# Side-chain swaps in a minibinder against a Haladaptatus protein

A histidine, able both to pack against nonpolar groups and to form hydrogen bonds, projects from a helix of the target, a halobacterial output domain-containing protein from Haladaptatus. The site also takes in aromatic and aliphatic side chains, loops and a β-strand.

Target sequence: MTHDSSNDNETDTQTTEITYEIGEGESPSEAVVRATADLTNTPVIDLDPLYFVMDPVHLDGLFGESRRRPGHKEHSVTFSFNGCHISITRDTVVVRRQE

Starting minibinder, 94 residues: NPPEIVEVEITLRDEEGREVQRIIIRFPADEGAEALAELIRRLVLESFASFLRNRYPDFEVEMTQEGDNVYLYRLVSPSGEVKEFRARIRVRRN

Modelled complex:
């Protein structure tokens, strides 16, 4: 006897912002995509590609000259991506829903 | 006195004036800041060209400068369809 008497899918309270730590060996462009997917609960393949808004090679290059230098907090890049505001510093990505 | 920050803001808009992309880069105003701002300008303008080529792969993309801080991207398809986008650049020191 097999039953499916209920839909157990549920909508969580919508998180509006996350702070994502960029991992060792992870590029800023990879971190942006993963952080956005996490916030929006959207598989990466279903996101608009990052290159629609910023060439990933150029984005990574802006941070690559002084990669891994601690305390260099003053560089930042900000743009909109998949309905989110993205703010990147050397060590973190902050993703916030635009609404 | 807090360190001066350079902000480079570059927007890409379609023919109807709708914003397609906006990129803001901020960095310290130290020696070499003018050269870095110019490098960023070139990289972002090249990135917009690459974005448009990838988004409209059948269109030929040409960029021309229309003003000191205004660049036109003109896209022409094999069928003669034309699309135009404009990049506008603002550099500000804080």

The binder's second strand pairs with the target's strand, with backbone hydrogen bonds from I24 to target T78 and from R26 to target S76. Its first helix lies across target Y51, F52, D55, L62 and the histidine, H58.

Each variant is compared with the working design, the best one up to that point, and every swap is in the binder. All structures and all shifts in binding described here come from computation, with no experiment to confirm them.

## 1. Q21→L and F51→W

Binder Q21, on the strand, hydrogen-bonds to the backbone of target F52 and touches V53, while binder F51, on the helix, rests against target F52. Swapping both is predicted to destabilize the complex, so the starting design stays. L21 makes no lasting contact, and W51 only grazes target F52. The lost hydrogen bond or the bulkier ring could be responsible.

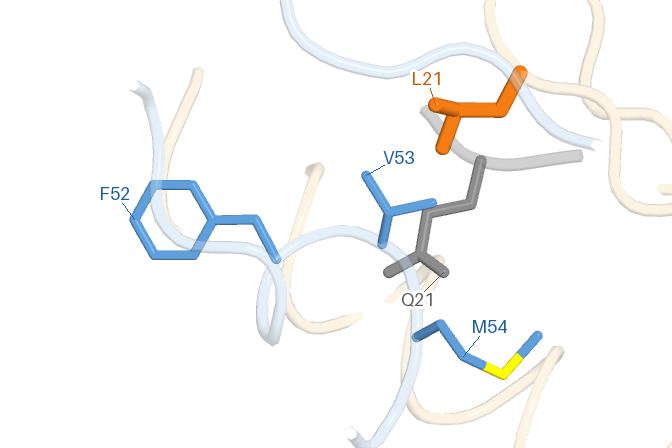
Q21→L, with the old side chain in gray, the new one in orange, and target F52, V53 and M54 in blue. Each close-up shows one of several predicted models, with close polar atoms joined by dashes; the text goes by what most predictions agree on, which may be fewer bonds.

## 2. I25→K

Binder I25 lies between the two strand-pairing residues and contacts target V77. Lysine brings a large predicted loss and is set aside. The variant cannot be placed reliably on the target, plausibly because a charge is costly in this nonpolar contact beside the paired backbones.

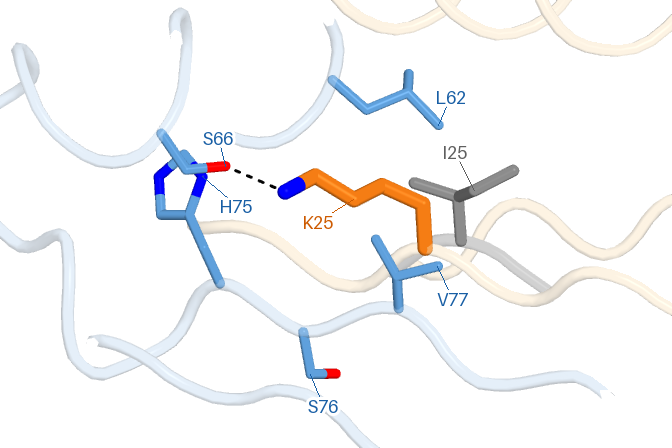
I25→K with target L62, H75, S76 and V77.

## 3. L36→F

L36, in the binder's first helix, has no consistent contact with the target. The phenylalanine variant is expected to be a much stronger binder and becomes the working design. F36 reaches target L62, which suggests that the larger side chain covers nonpolar surface that leucine leaves open.

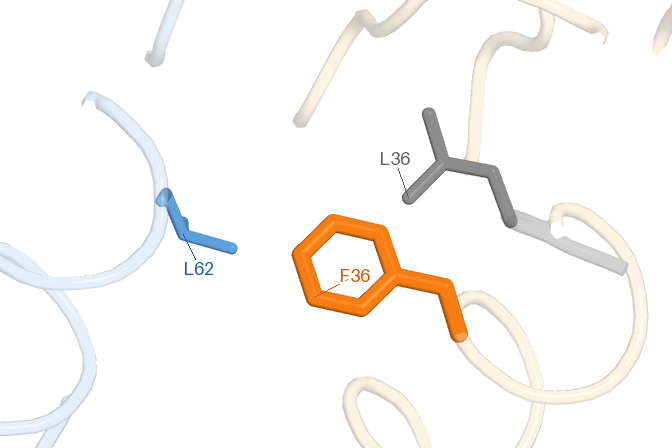
L36→F with target L62.

## 4. F51→H

This swap puts a smaller, polar ring in place of binder F51, which leans on target F52. Predicted binding is essentially unchanged, and phenylalanine stays. H51 keeps the contact and adds a hydrogen bond to the F52 backbone, while binder I23 loses touch with target V53. The new bond may only repay the cost of taking a polar group out of water.

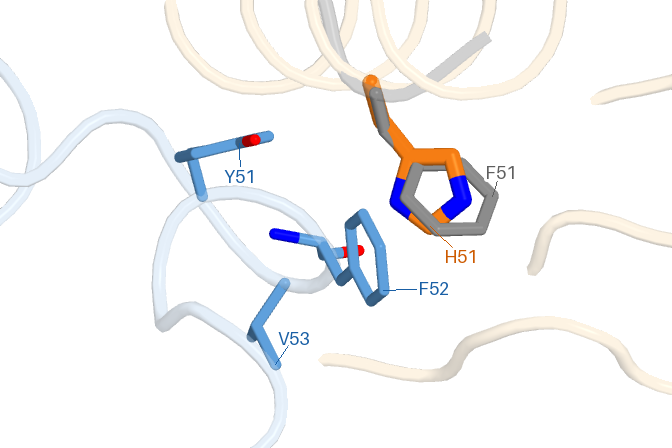
F51→H near target Y51, F52 and V53, with the old binder superimposed on the new pose.

## 5. F51→V

The same binder ring, still against target F52, now gives way to a short, branched side chain. The swap is computed to be favorable and is carried forward with F36. V51 contacts target F52, V53 and M54. Elsewhere, binder Q21 gains a hydrogen bond to the backbone of target V53, and binder L43 and S47 meet target G61 and H58, respectively, although binder I23 leaves V53. A compact residue probably lets the helix settle closer.

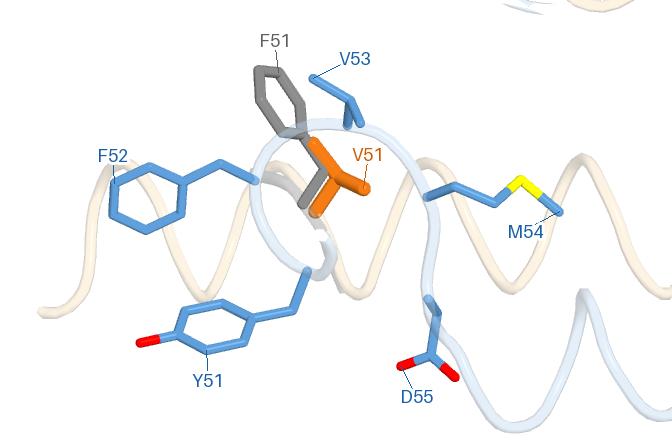
F51→V beside target Y51 through D55, with the old binder superimposed on the new pose.

## 6. F36→M

In the current working design, binder F36 lies against target H75. Methionine gives a predicted loss, so F36 is retained. M36 also touches H75, and the contacts therefore do not explain the difference. A flexible chain may pay more than a rigid ring to be held in place.

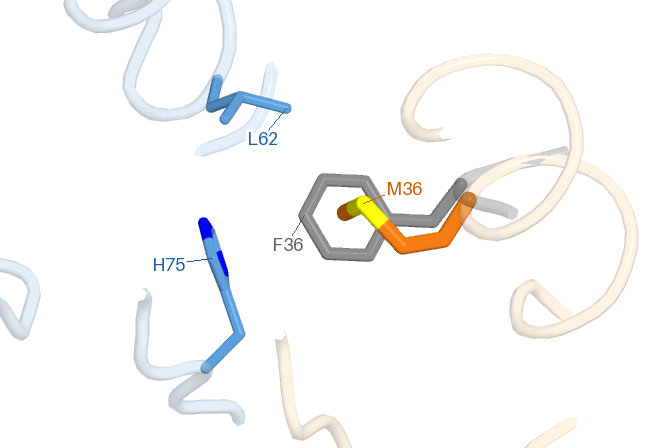
F36→M with target L62 and H75.

## 7. E46→R and S50→M

On the binder helix, E46 contacts target H58, and S50 touches and hydrogen-bonds to target D55. Together the swaps are computed to be unfavorable, and neither is kept. Both new residues merely brush their partners. Binder F36 gains contacts with target S66 and R69, but binder L43 and N54 part from target G61 and F52, respectively. Methionine cannot replace serine's hydrogen bond, a plausible cost, though arginine may contribute too.

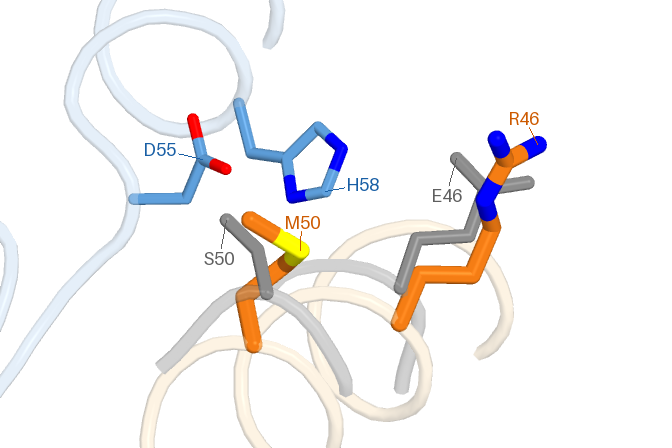
S50→M and E46→R with target D55 and H58.

## 8. R22→E and E46→N

Binder R22 skims target T78, F79 and S80 from the strand, while binder E46 sits against target H58. This variant is expected to be a weaker binder and is dropped. E22 has only faint contact with T78 and F79, as does N46 with H58, and binder S47 separates from target M54. Both replacements of E46 thus loosen the contact with H58, but each comes with a second swap that could account for the result.

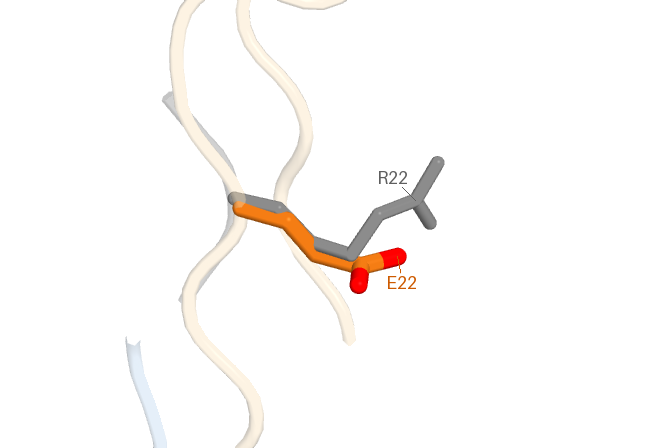
R22→E, with no target residue near enough to be drawn.

## 9. P28→D

Binder P28, toward the end of the pairing strand, touches K73 in a target loop. Aspartate is computed to be roughly neutral, and proline remains. D28 makes glancing contact with target K73 and E74, while binder L43 loses target H58 and G61. Any attraction to the lysine may be offset by the neighboring glutamate.

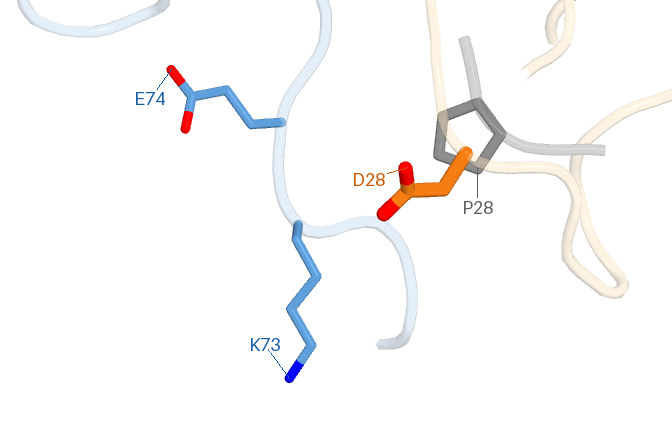
P28→D with target K73 and E74.

## 10. I23→V

On the binder strand, I23 nestles against target M54. Trimming it by one carbon makes no appreciable difference to predicted binding, and I23 stays. V23 still reaches M54, although binder S47 no longer does. The position appears to tolerate a somewhat smaller nonpolar side chain.

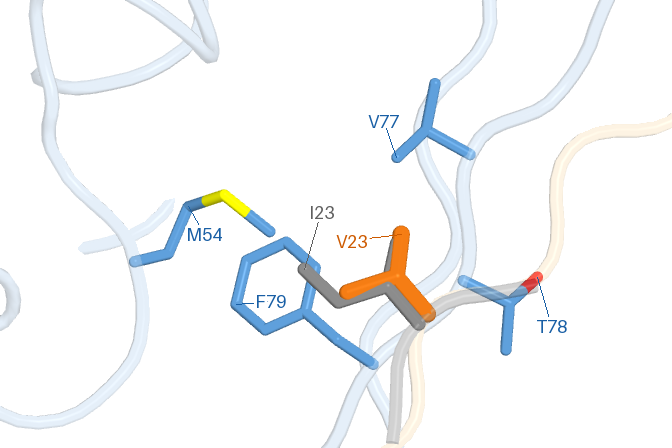
I23→V with target M54, V77, T78 and F79.

## 11. V51→I

Here one carbon is added to binder V51, which contacts target F52, V53 and M54. The swap is predicted to destabilize the complex and is not adopted. I51 keeps those partners, but binder L43, E46 and S47 lose contact with target G61, H58 and M54, respectively. The extra bulk seems to shift the helix, so the cost shows up away from the swap itself.

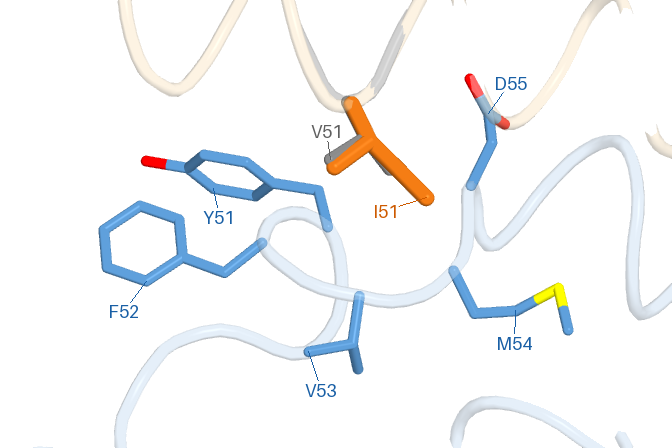
V51→I with target Y51 through D55.

## 12. Q21→E

Binder Q21 now hydrogen-bonds to the backbone of target V53. Glutamate, nearly identical in shape, produces a predicted loss, leaving the working design as it is. E21 touches V53 without the hydrogen bond. Binder S47 also loses target M54, and binder N54 its bond to the backbone of target Y51. A likely reason is that an amide can donate a hydrogen bond to a backbone carbonyl, whereas a carboxylate cannot.

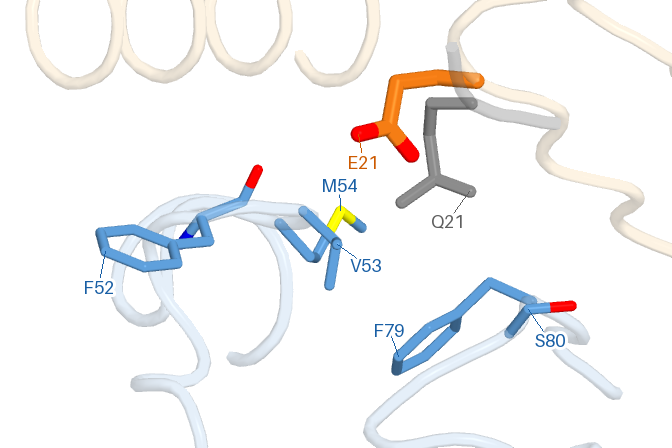
Q21→E with target F52, V53, M54, F79 and S80.

## 13. I23→K and R26→H

Binder I23 contacts target M54, and the backbone of binder R26 pairs with target S76. The double swap is computed to be strongly unfavorable and is discarded. No dependable bound arrangement emerges. Since histidine can make the same backbone bonds as arginine, a lysine beside nonpolar M54 is the likelier cause, although the two are not tested separately.

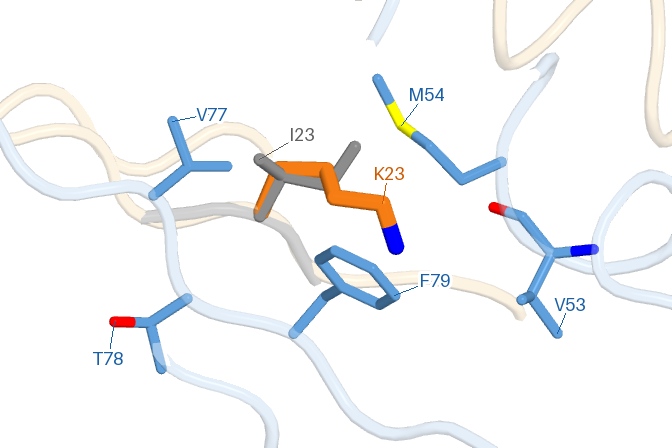
I23→K near target V53, M54, V77 and F79, with the variant overlaid on the earlier design's pose.

## 14. I23→K and V51→L

Binder I23 and V51 both touch target M54, and V51 also meets target F52 and V53. The result is a large predicted loss, and the working design keeps both residues. Again the bound position is uncertain. The lysine shared with variant 13 strengthens the suspicion that position 23 resists charge, but leucine may also crowd position 51.

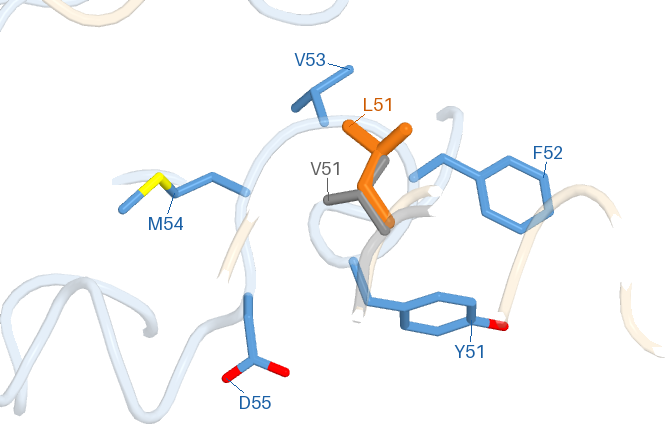
V51→L near target Y51 through D55, with the variant overlaid on the earlier design's pose.

## 15. F36→V and L43→E

Binder F36 rests on target H75, while binder L43 spans H58, G61 and L62 of the target helix. The pair of swaps is predicted to stabilize the complex, and both enter the working design. V36 has no persistent target contact, whereas E43 keeps leucine's partners and adds a hydrogen bond to H58. Binder R42 gains a backbone hydrogen bond to H58, and binder I25 and L39 reach target H75 and L62, respectively. Binder N54 gives up its bond to target Y51 and its contact with F52.

Glutamate plausibly suits this spot because its methylene groups pack while its carboxylate engages the histidine. The new contacts may compensate for the ring removed at position 36, but neither swap can be credited alone.

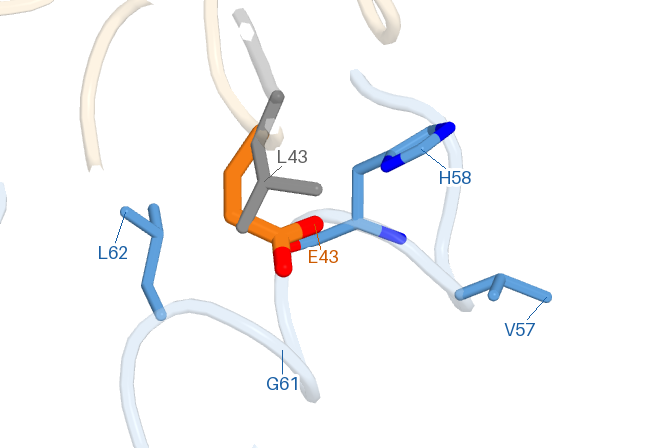
L43→E with target V57, H58, G61 and L62.

## 16. Q21→W and F27→L

In this working design, binder Q21 touches target V53 and binder F27 lies against target H75. The variant is expected to be a weaker binder and is not retained. W21 hydrogen-bonds to the backbone of target V53 and contacts V53 and M54, while L27 still meets H75. Binder I23 gains target V77, and binder I25 trades target H75 for L62. These contacts offer no clear explanation: a busier interface need not be a more favorable one.

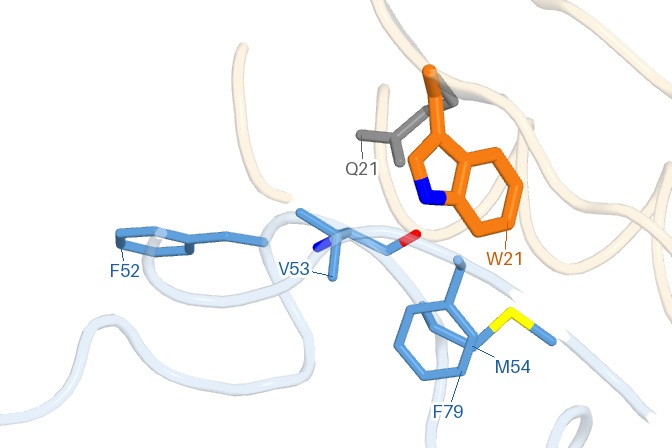
Q21→W with target F52, V53, M54 and F79.

## What the target wants from a binder

The best design overall is variant 15, which differs from the start by L36→V, L43→E and F51→V. It is expected to be a much stronger binder than the start, and its interface is modelled with confidence.

Final sequence: NPPEIVEVEITLRDEEGREVQRIIIRFPADEGAEAVAELIRREVLESFASVLRNRYPDFEVEMTQEGDNVYLYRLVSPSGEVKEFRARIRVRRN

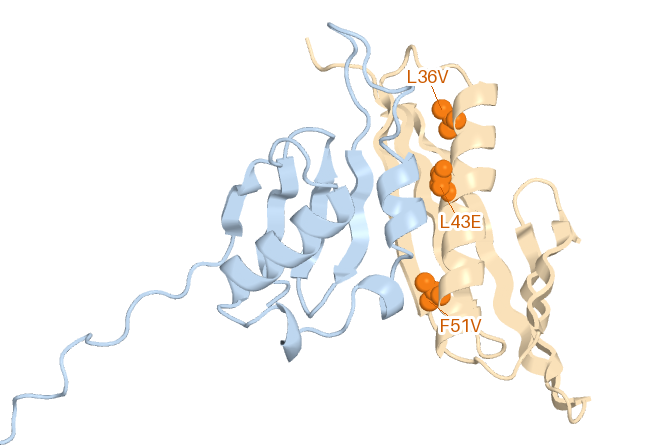
The whole final complex, with the target in pale blue, the binder in pale orange, and side chains that differ from the start as orange spheres.

The predictions favor a binder strand that pairs with target S76 and T78 and presents nonpolar side chains: isoleucine or valine at position 23 for target M54, and isoleucine at 25 for target H75 and V77. Glutamine is preferred to glutamate at binder position 21. Beyond the strand, binder E31 forms a modelled salt bridge with target R67, though no swap tests it.

On the binder helix, the predictions favor compact valine at 51 against target F52, V53 and M54, and they retain S47 and S50 as hydrogen-bond partners for target D55. Target H58 is met by binder R42, E43, E46 and S47. With leucine at binder position 43, phenylalanine is the best residue tried at 36, yet V36 and E43 together are computed to be more favorable still.

The changes to avoid, on these predictions, are lysine on the strand's nonpolar face, side chains larger than valine at binder position 51 and, more tentatively, swaps that loosen the helix's hold on target D55 and H58.